# Side-chain substitutions in a minibinder against a MalT-like TPR protein

The target was a MalT-like TPR region domain-containing protein from Pseudomonadota.

Target sequence: MTPPSLQMDDAVYERLNKLCEAGNQAVAEKRFDAAVTCFNDAWEWVPEPKKDWEASTWILTAIGDCYFRLRDLKSARPVLEYALRCPGGPGNAFVHLRLGQVLLDLGERDAAADELMHAYKGGGAELFAEDDPKYLAFLATRAQL

Starting minibinder sequence: MELEEVTEEEEELVEEFIEEVKEETGGEFTSADDLFDAAEEVYRRNFRSLEPSKPAVVLLVVAIQRLREELE

Predicted starting complex, target first:
Amino acid sequence: MTPPSLQMDDAVYERLNKLCEAGNQAVAEKRFDAAVTCFNDAWEWVPEPKKDWEASTWILTAIGDCYFRLRDLKSARPVLEYALRCPGGPGNAFVHLRLGQVLLDLGERDAAADELMHAYKGGGAELFAEDDPKYLAFLATRAQL
Amino acid sequence: MELEEVTEEEEELVEEFIEEVKEETGGEFTSADDLFDAAEEVYRRNFRSLEPSKPAVVLLVVAIQRLREELE
């Protein structure tokens, strides 16, 4: 059996966008728990196999970012790791940044350095500028920037 | 990457940060983790009350890179 077409049904795509727009609005209002609910609803609409869609990458990244902001690091880690296995995830500087930050805050320093270096190579110091300075500072102790 | 254009006023802040990190460690640290722990403690005391910003991140990184070079 061949996998389904990678082209998404227009109605499913519109539903995903509507749910993601609601999630983005909740993020703008700093209601990160409500945002996670919206993005989880969007995730339910992603066609199987979910890992093959670029929509999965941006939905999972949004969920992981919300969990990071909620300080739910244990929930954030597996979501961001999965995002890196979806299309457009590997080498995505923001996904690497958030996973590296989550890993550092969980105490996984070697893994954090690897992820933060990927983020730095993709986005430079500017990528780190709106977050706690400790993340780039940590990388600076491990590598010549 | 442009971490090296530091004004004269910024140089003083970097040097003050470096001296405080050295005081926190008793003048010695033997690993990157020790450097990070000391730098984070000093940062929290002196700078953490401000919102993160590119100038603050750049200055911290410059100080750490100089301290790391002294480890060698």

All structures and binding outcomes described here came from computational prediction, and none was measured.

## The periphery and the nonpolar contacts

The first design introduced E69K into the binder's helix 3, and the predicted effect was positive. Both glutamate and lysine only grazed target Q144, so the contacts did not account for the gain. The substitution was carried forward.

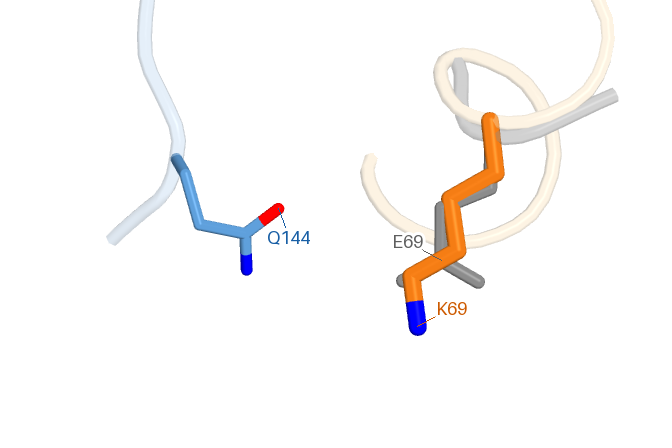
Binder substitution E69K beside target Q144, with the old side chain in gray, the new one in orange and target residues in blue. The close-ups each come from a single predicted structure, whose polar contacts are dashed; some don't hold up in repeat predictions, and the text doesn't count them.

The second design, L35M/Y43W/A56Y/K69R, underperformed the best design so far by a wide margin in silico. No reliable binding arrangement was obtained for it. In the parent, binder L35 had rested against target T141, while binder Y43 contacted target P133 and binder A56 lay just within reach of that proline. Two larger aromatic side chains may have crowded this region, but the responsibility could not be assigned to any one substitution. The set was discarded.

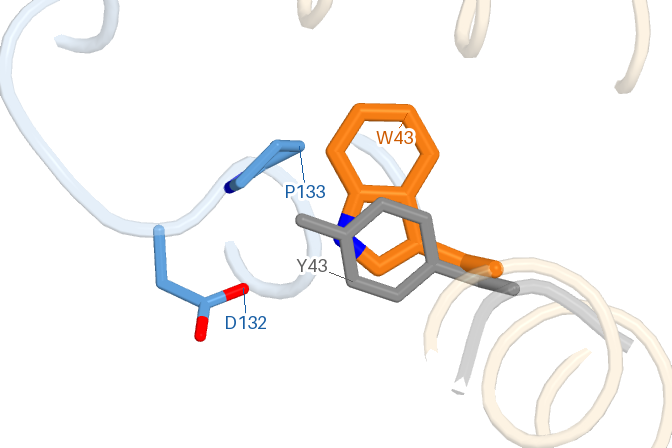
Binder substitution Y43W with target D132 and P133.

E4H, in the binder's N-terminal loop, was predicted to be neutral. Neither side chain made a persistent contact with the target, which probably explains why removing the negative charge mattered so little. The E69K design remained the best so far.

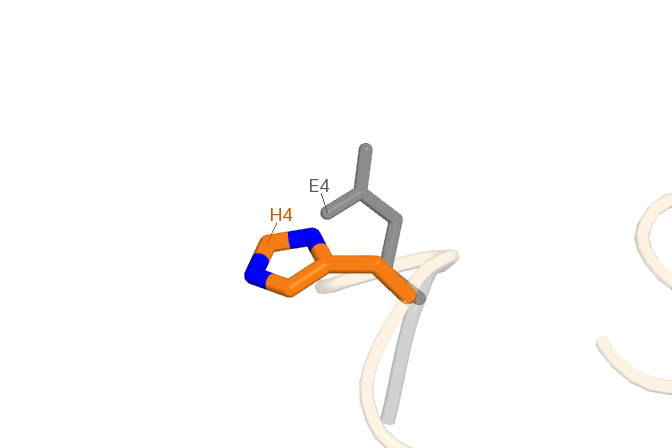
Binder substitution E4H, with no target residue close enough to be drawn.

The combination M1L/L13A/Y43F/V61I was predicted to stabilize the complex greatly. Binder L1 preserved the methionine's contact with target A125, position 13 stayed away from the interface, and F43 lay against target P133 as the tyrosine had. Binder I61 kept the valine's contacts with target L136 and A140 and also reached A137. The small side chains of surface alanines leave room for a nonpolar partner, and the extra carbon of isoleucine may have filled that room better, although V61I was never tested alone.

Elsewhere, binder F36 gained contact with target A137, binder Q65 with target L145, and binder R68 with target R142. Binder V57 and L60 lost their respective contacts with target L136 and P133, and R68 gave up a hydrogen bond to the backbone of target T141. All four substitutions were carried forward.

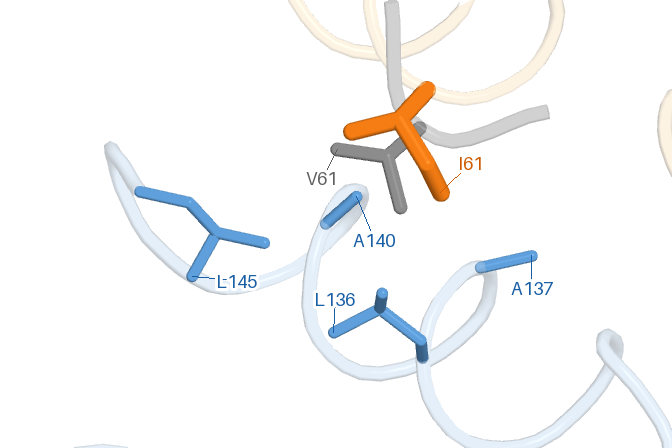
Binder substitution V61I with target L136, A137, A140 and L145.

## Helix 3 along the target's C-terminal region

With R68V, the design was expected to be a much weaker binder than the best design so far. The arginine, in helix 3, had extended along target T141, R142, A143 and Q144 and formed a hydrogen bond with Q144. Valine reached only T141, and the neighbouring binder residue Q65 also lost its nonpolar contact with target L145. The target's terminal loop thus appeared to suit a long side chain with a polar tip, able both to cover its surface and to donate a hydrogen bond. Arginine was retained.

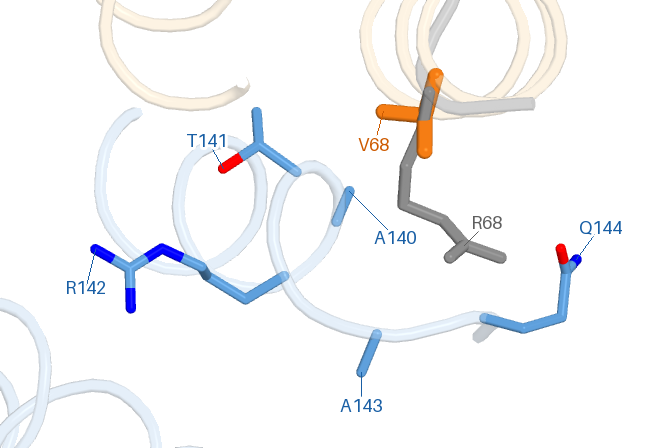
Binder substitution R68V with the target segment from A140 to Q144.

The pair S49T/R68V was predicted to be deleterious. Position 49, in a binder loop, had no lasting contact with the target as either serine or threonine, while V68 reproduced the losses of the previous design. The penalty was smaller than for R68V alone, a difference the contacts did not explain. Neither substitution was kept.

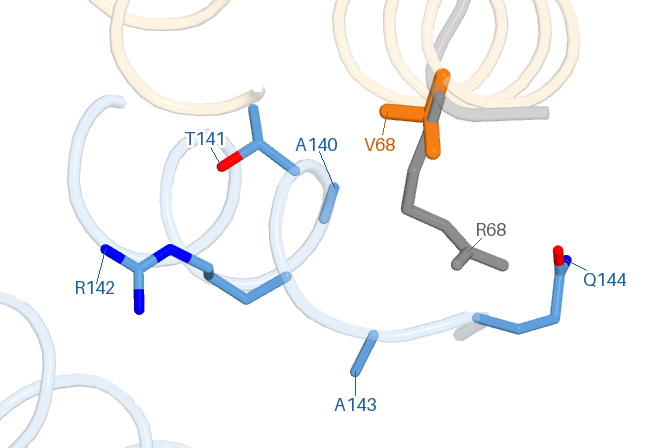
Binder substitution R68V, from the S49T/R68V design, with target A140, T141, R142, A143 and Q144.

V57I, nearer the start of helix 3, left predicted binding essentially unchanged. Valine had sat against target P133, whereas isoleucine made only glancing contact with P133 and A129. A backbone hydrogen bond also appeared between binder L1 and target E126. An additional carbon evidently offered little at this site, and valine stayed.

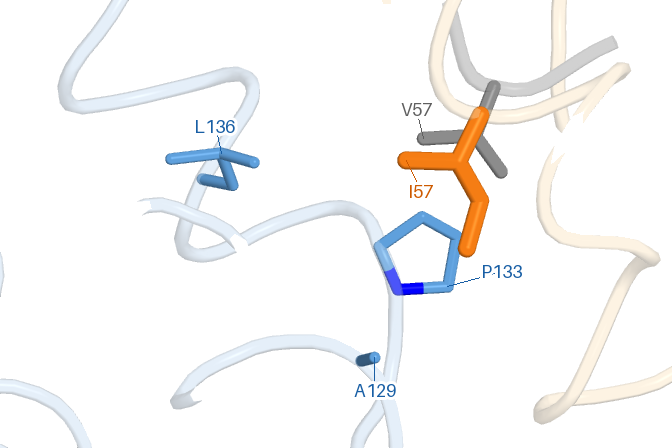
Binder substitution V57I with target A129, P133 and L136.

## The adjoining faces of helices 2 and 3

L1M/L3Q/L35F/F36A had a strongly negative predicted effect, and the model could not place the binder with confidence. In the best design so far, binder F36 had projected from helix 2 into a site formed by target R109, K134, A137, F138 and T141. A phenyl ring suits such a site because it can lie against both nonpolar residues and the aliphatic stems of arginine and lysine, which alanine is too short to do.

Loss of that ring was a plausible cause, but it was not isolated. L3Q also made polar a binder residue that had contacted target L145, and L35F added bulk beside target T141, while L1M merely restored the starting residue. The design was set aside.

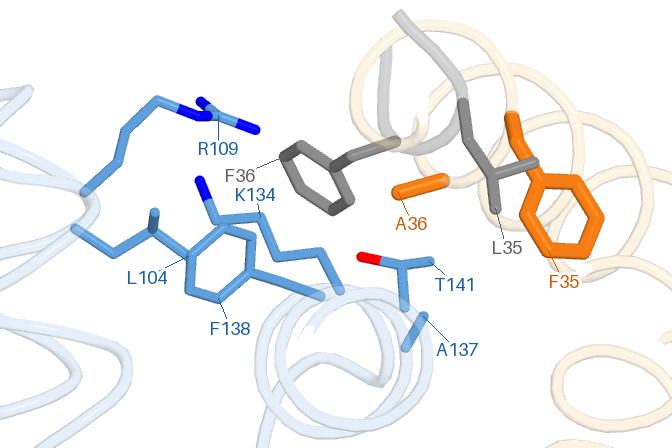
Binder substitutions F36A and L35F with target L104, R109, K134, A137, F138 and T141.

A32P/V57Q/Q65M/R68V was predicted to destabilize the complex severely. Binder P32, in helix 2, kept the alanine's contact with target T141, and binder Q57 stayed against target P133 while adding a hydrogen bond to the backbone of A129. The larger changes lay at the target's C-terminus. Binder Q65 had formed hydrogen bonds with target Q144 and with the backbone of A140, A143 and L145, whereas methionine only brushed A140, and V68 again reached no further than T141.

The salt bridge from binder K54 to target E126 and the contact from binder I61 to target A140 also disappeared, although binder L60 regained target P133. Since R68V had been very costly alone, the share of the other substitutions was uncertain. None was adopted.

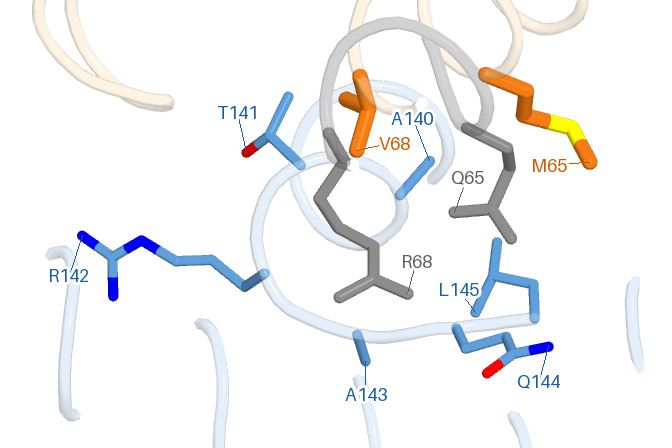
Binder substitutions R68V and Q65M with the target segment from A140 to L145.

E12A/E40V/R44D/R68V fell far below the best design so far in silico. Binder position 12 stayed outside the interface, and position 40 was only marginally in contact with target K134 before and after. Binder R44, in helix 2, had formed a salt bridge with target D132 despite lying near the like charge of K134. Aspartate could not maintain that pairing, although binder R48 took up a salt bridge with D132 in its place.

Binder V68 was once more limited to target T141. The contacts from binder L35, F36 and K54 to target T141, R109 and E126, respectively, were also lost, while binder L60 picked up target P133. The presence of R68V prevented a separate judgement of the charge reversal, and the design was dropped.

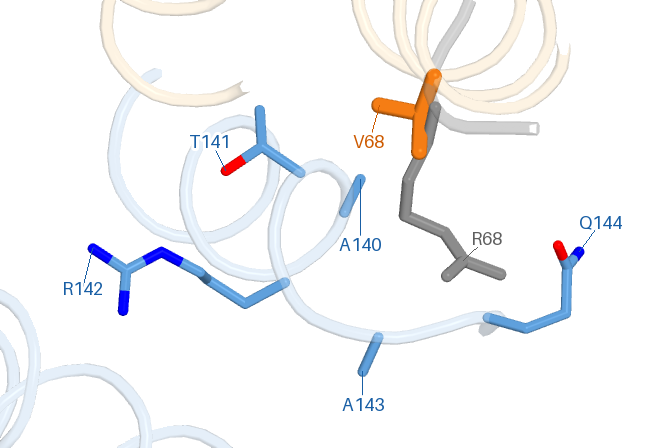
Binder substitution R68V, from the E12A/E40V/R44D/R68V design, with target A140 through Q144.

The predicted effect of D37Y/I61F was strongly negative, with no dependable model of the complex. D37Y removed the helix 2 carboxylate that had paired with target R109. I61F placed a large, rigid ring where isoleucine had fitted against target L136, A137 and A140. The lost charge pair, crowding on the target helix, or both could have been responsible, and the earlier residues were kept.

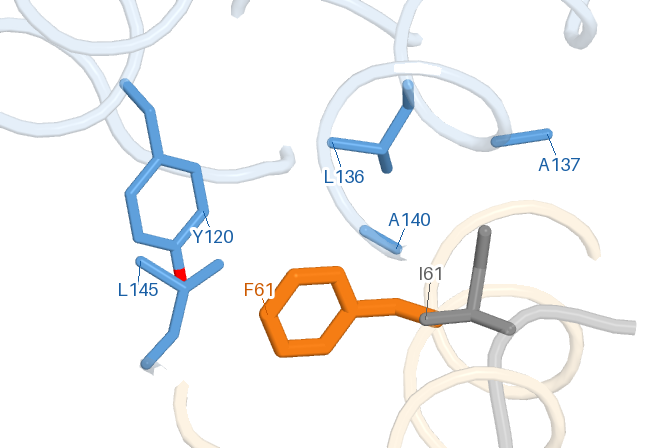
Binder substitution I61F with target Y120, L136, A137, A140 and L145.

## Polar contacts and their neighbours

Q65M on its own was expected to give a weaker binder than the best design so far. The glutamine's hydrogen bonds to target Q144 and to the backbone of A140, A143 and L145 were replaced by a faint contact with L145. Methionine is similar in length but lacks the amide, which suggested that the exposed backbone at the end of the target helix needed a hydrogen-bonding partner. Binder K54 and I61 also lost their contacts with target E126 and A140, and a backbone hydrogen bond from binder L1 to target E126 did not make up the difference. Glutamine was retained.

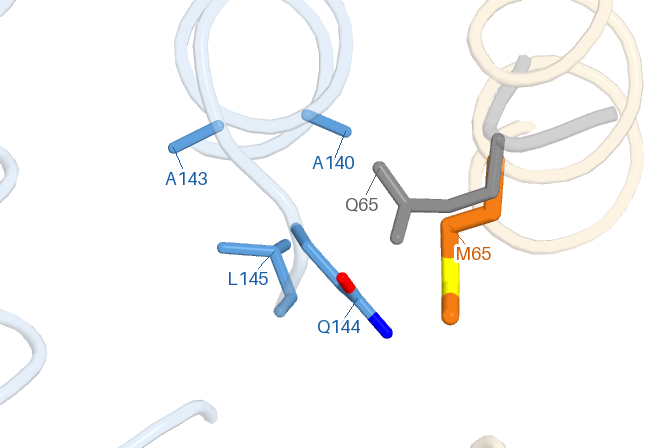
Binder substitution Q65M with target A140, A143, Q144 and L145.

E40R/Q65M was predicted to be highly deleterious. Binder M65 lay against target L145 but again supplied none of the glutamine's hydrogen bonds. Binder E40 had been at the margin of target K134, and its replacement brought a positive charge close to target R109. The salt bridge between binder R44 and target D132 was lost, as was the contact between binder I61 and target A140, while binder L1 formed its backbone hydrogen bond with target E126. The larger penalty relative to Q65M alone pointed to an added cost of E40R, probably through charge repulsion. The pair was not kept.

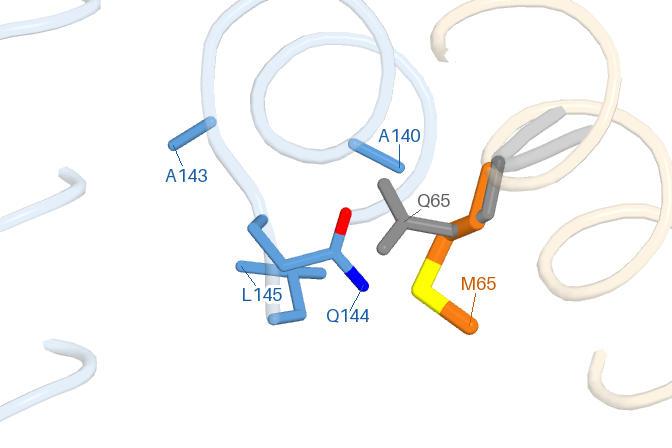
Binder substitution Q65M, from the E40R/Q65M design, with target A140, A143, Q144 and L145.

R44Q/I64V underperformed heavily in silico. Uncharged binder Q44 had no steady partner where arginine had paired with target D132. In helix 3, binder I64 had spanned target A137, A140 and T141, and the shorter valine no longer reached A137. Binder I61 also lost target A140. The design thus gave up both a charge pair and nonpolar coverage, whose costs could not be separated, and it was discarded.

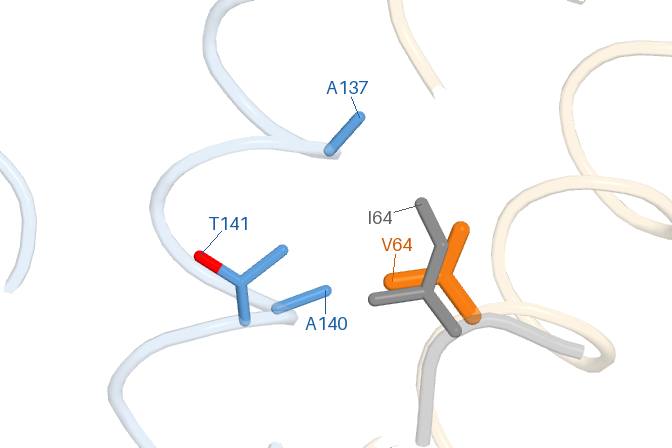
Binder substitution I64V with target A137, A140 and T141.

## The loops and the flanks of the interface

E4H/P52W outperformed the best design so far in silico. Binder H4 remained clear of the target, while W52, in the loop before helix 3, contacted target P133 as the binder's proline had. A salt bridge formed between binder E40 and target K134, and binder L1 made a backbone hydrogen bond with target E126. Binder F43 and R68 lost their contacts with target P133 and R142, respectively.

Because E4H had been neutral in an earlier background, P52W was the likelier source of the gain. The broad indole of tryptophan is well suited to covering a proline ring. Both substitutions were carried forward.

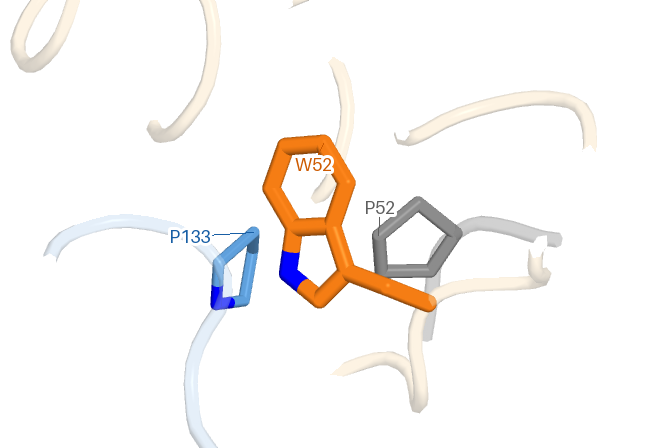
Binder substitution P52W with target P133.

K54F, in helix 3, was predicted to destabilize the complex relative to this new best design. Phenylalanine lay against target A125, E126 and A129 but could not replace the lysine's salt bridge with E126. Binder F43 recovered target P133, whereas binder L1, E40 and L60 lost their contacts with target A125, K134 and A137, respectively. Charge pairing appeared to be worth more than added nonpolar contact beside this glutamate, and lysine stayed.

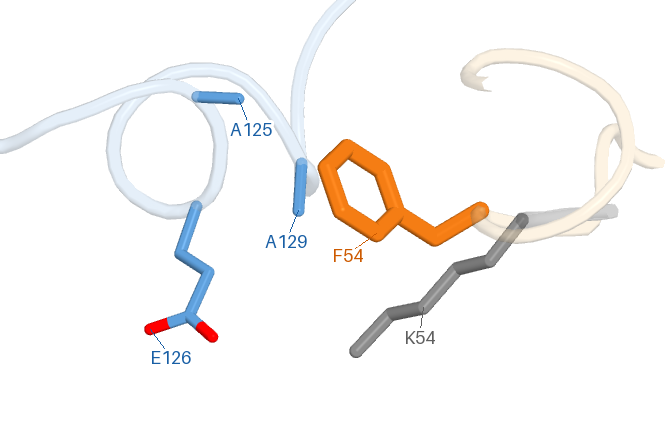
Binder substitution K54F with target A125, E126 and A129.

The design carrying D33Q/D37G/W52L/I61L was expected to be a far weaker binder, and its position on the target could not be established. Binder D33 had formed salt bridges with target R109 and R142, and binder D37 with R109, so the design lost both acidic partners of this basic patch. Glycine also tends to weaken a helix. In addition, W52L shrank the side chain covering target P133, and I61L altered the branching against target L136, A137 and A140. No single cause could be identified, and the set was dropped.

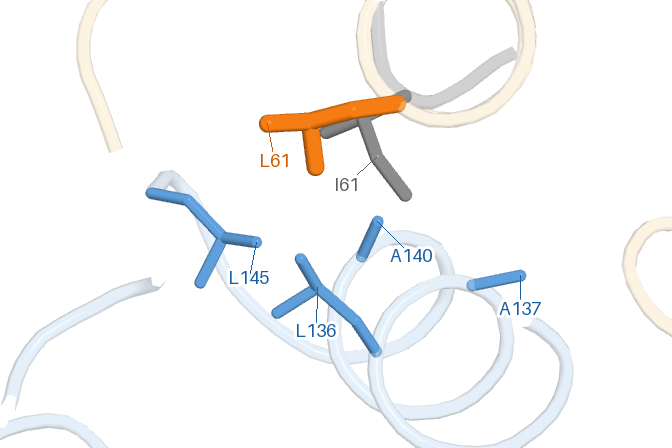
Binder substitution I61L, with the variant laid onto the earlier design's pose, beside target L136, A137, A140 and L145.

S49T alone had no appreciable predicted effect. As before, neither serine nor threonine engaged the target from this loop, so the added methyl group had little to act on. Serine was retained.

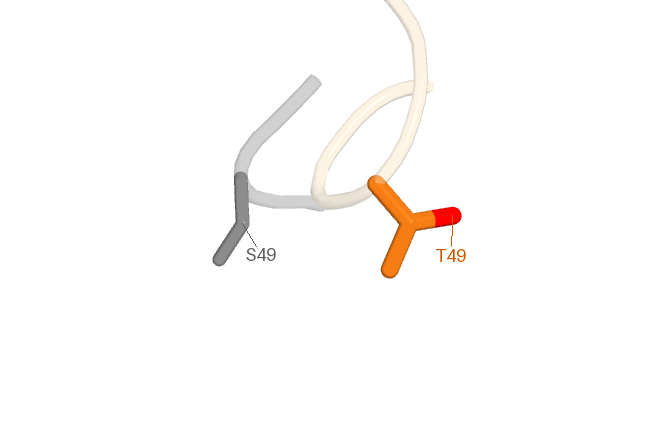
Binder substitution S49T, with no target residue near enough to be shown.

For A32P/I64V, the predicted effect was negative. Binder P32 kept the contact with target T141 and added one with R142, but binder V64 again fell short of target A137, and the salt bridge from binder E40 to target K134 disappeared. Both designs containing I64V had underperformed, consistent with a need for isoleucine's reach. Neither isolated it, however, and proline may also have strained helix 2. The pair was not adopted.

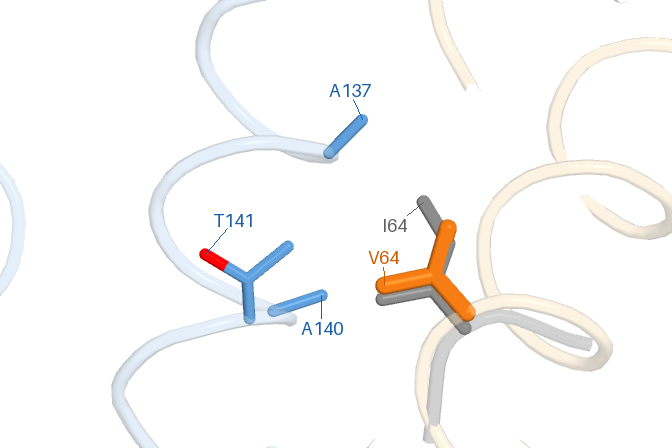
Binder substitution I64V, from the A32P/I64V design, with target A137, A140 and T141.

## The interface as a whole

The best design overall was the one obtained with E4H/P52W, which differed from the start by M1L/E4H/L13A/Y43F/P52W/V61I/E69K. It was expected to be a much stronger binder than the starting design, and its interface was modelled with confidence.

Final minibinder sequence: LELHEVTEEEEEAVEEFIEEVKEETGGEFTSADDLFDAAEEVFRRNFRSLEWSKPAVVLLIVAIQRLRKELE

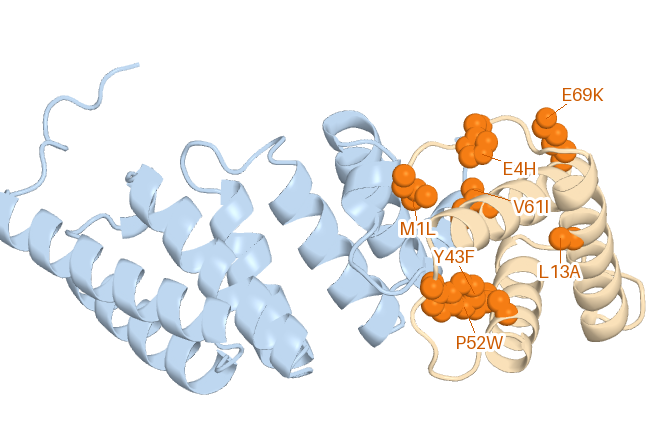
The whole final complex, with the target in pale blue, the binder in pale orange and the side chains that differ from the start as orange spheres.

The predictions favored a closely fitted nonpolar centre on the target helix running from P133 to T141. On the binder, this meant an aromatic ring at F36, branched aliphatic side chains at I61 and I64, and probably a broad aromatic at W52 over target P133. These preferences were inferred from combined substitutions. Designs that reduced the side chain at 36 or 64, placed phenylalanine or leucine at 61, or enlarged 43 and 56 together all fared worse.

Around that centre, the predictions favored complementary polar groups. Single substitutions gave the clearest support to binder Q65, whose amide bonded to the backbone at the target's C-terminus, to the long R68 beside target Q144, and to K54 opposite target E126. Nonpolar replacements were deleterious in silico at all three. With less direct evidence, the models also favored acidic binder residues at 33, 37 and 40 facing target R109, R142 and K134, and an arginine at 44 facing target D132. They argued against stripping those charges or bringing a positive charge near target R109, while the changes tried at binder positions 4 and 49, and V57I, made little difference on their own.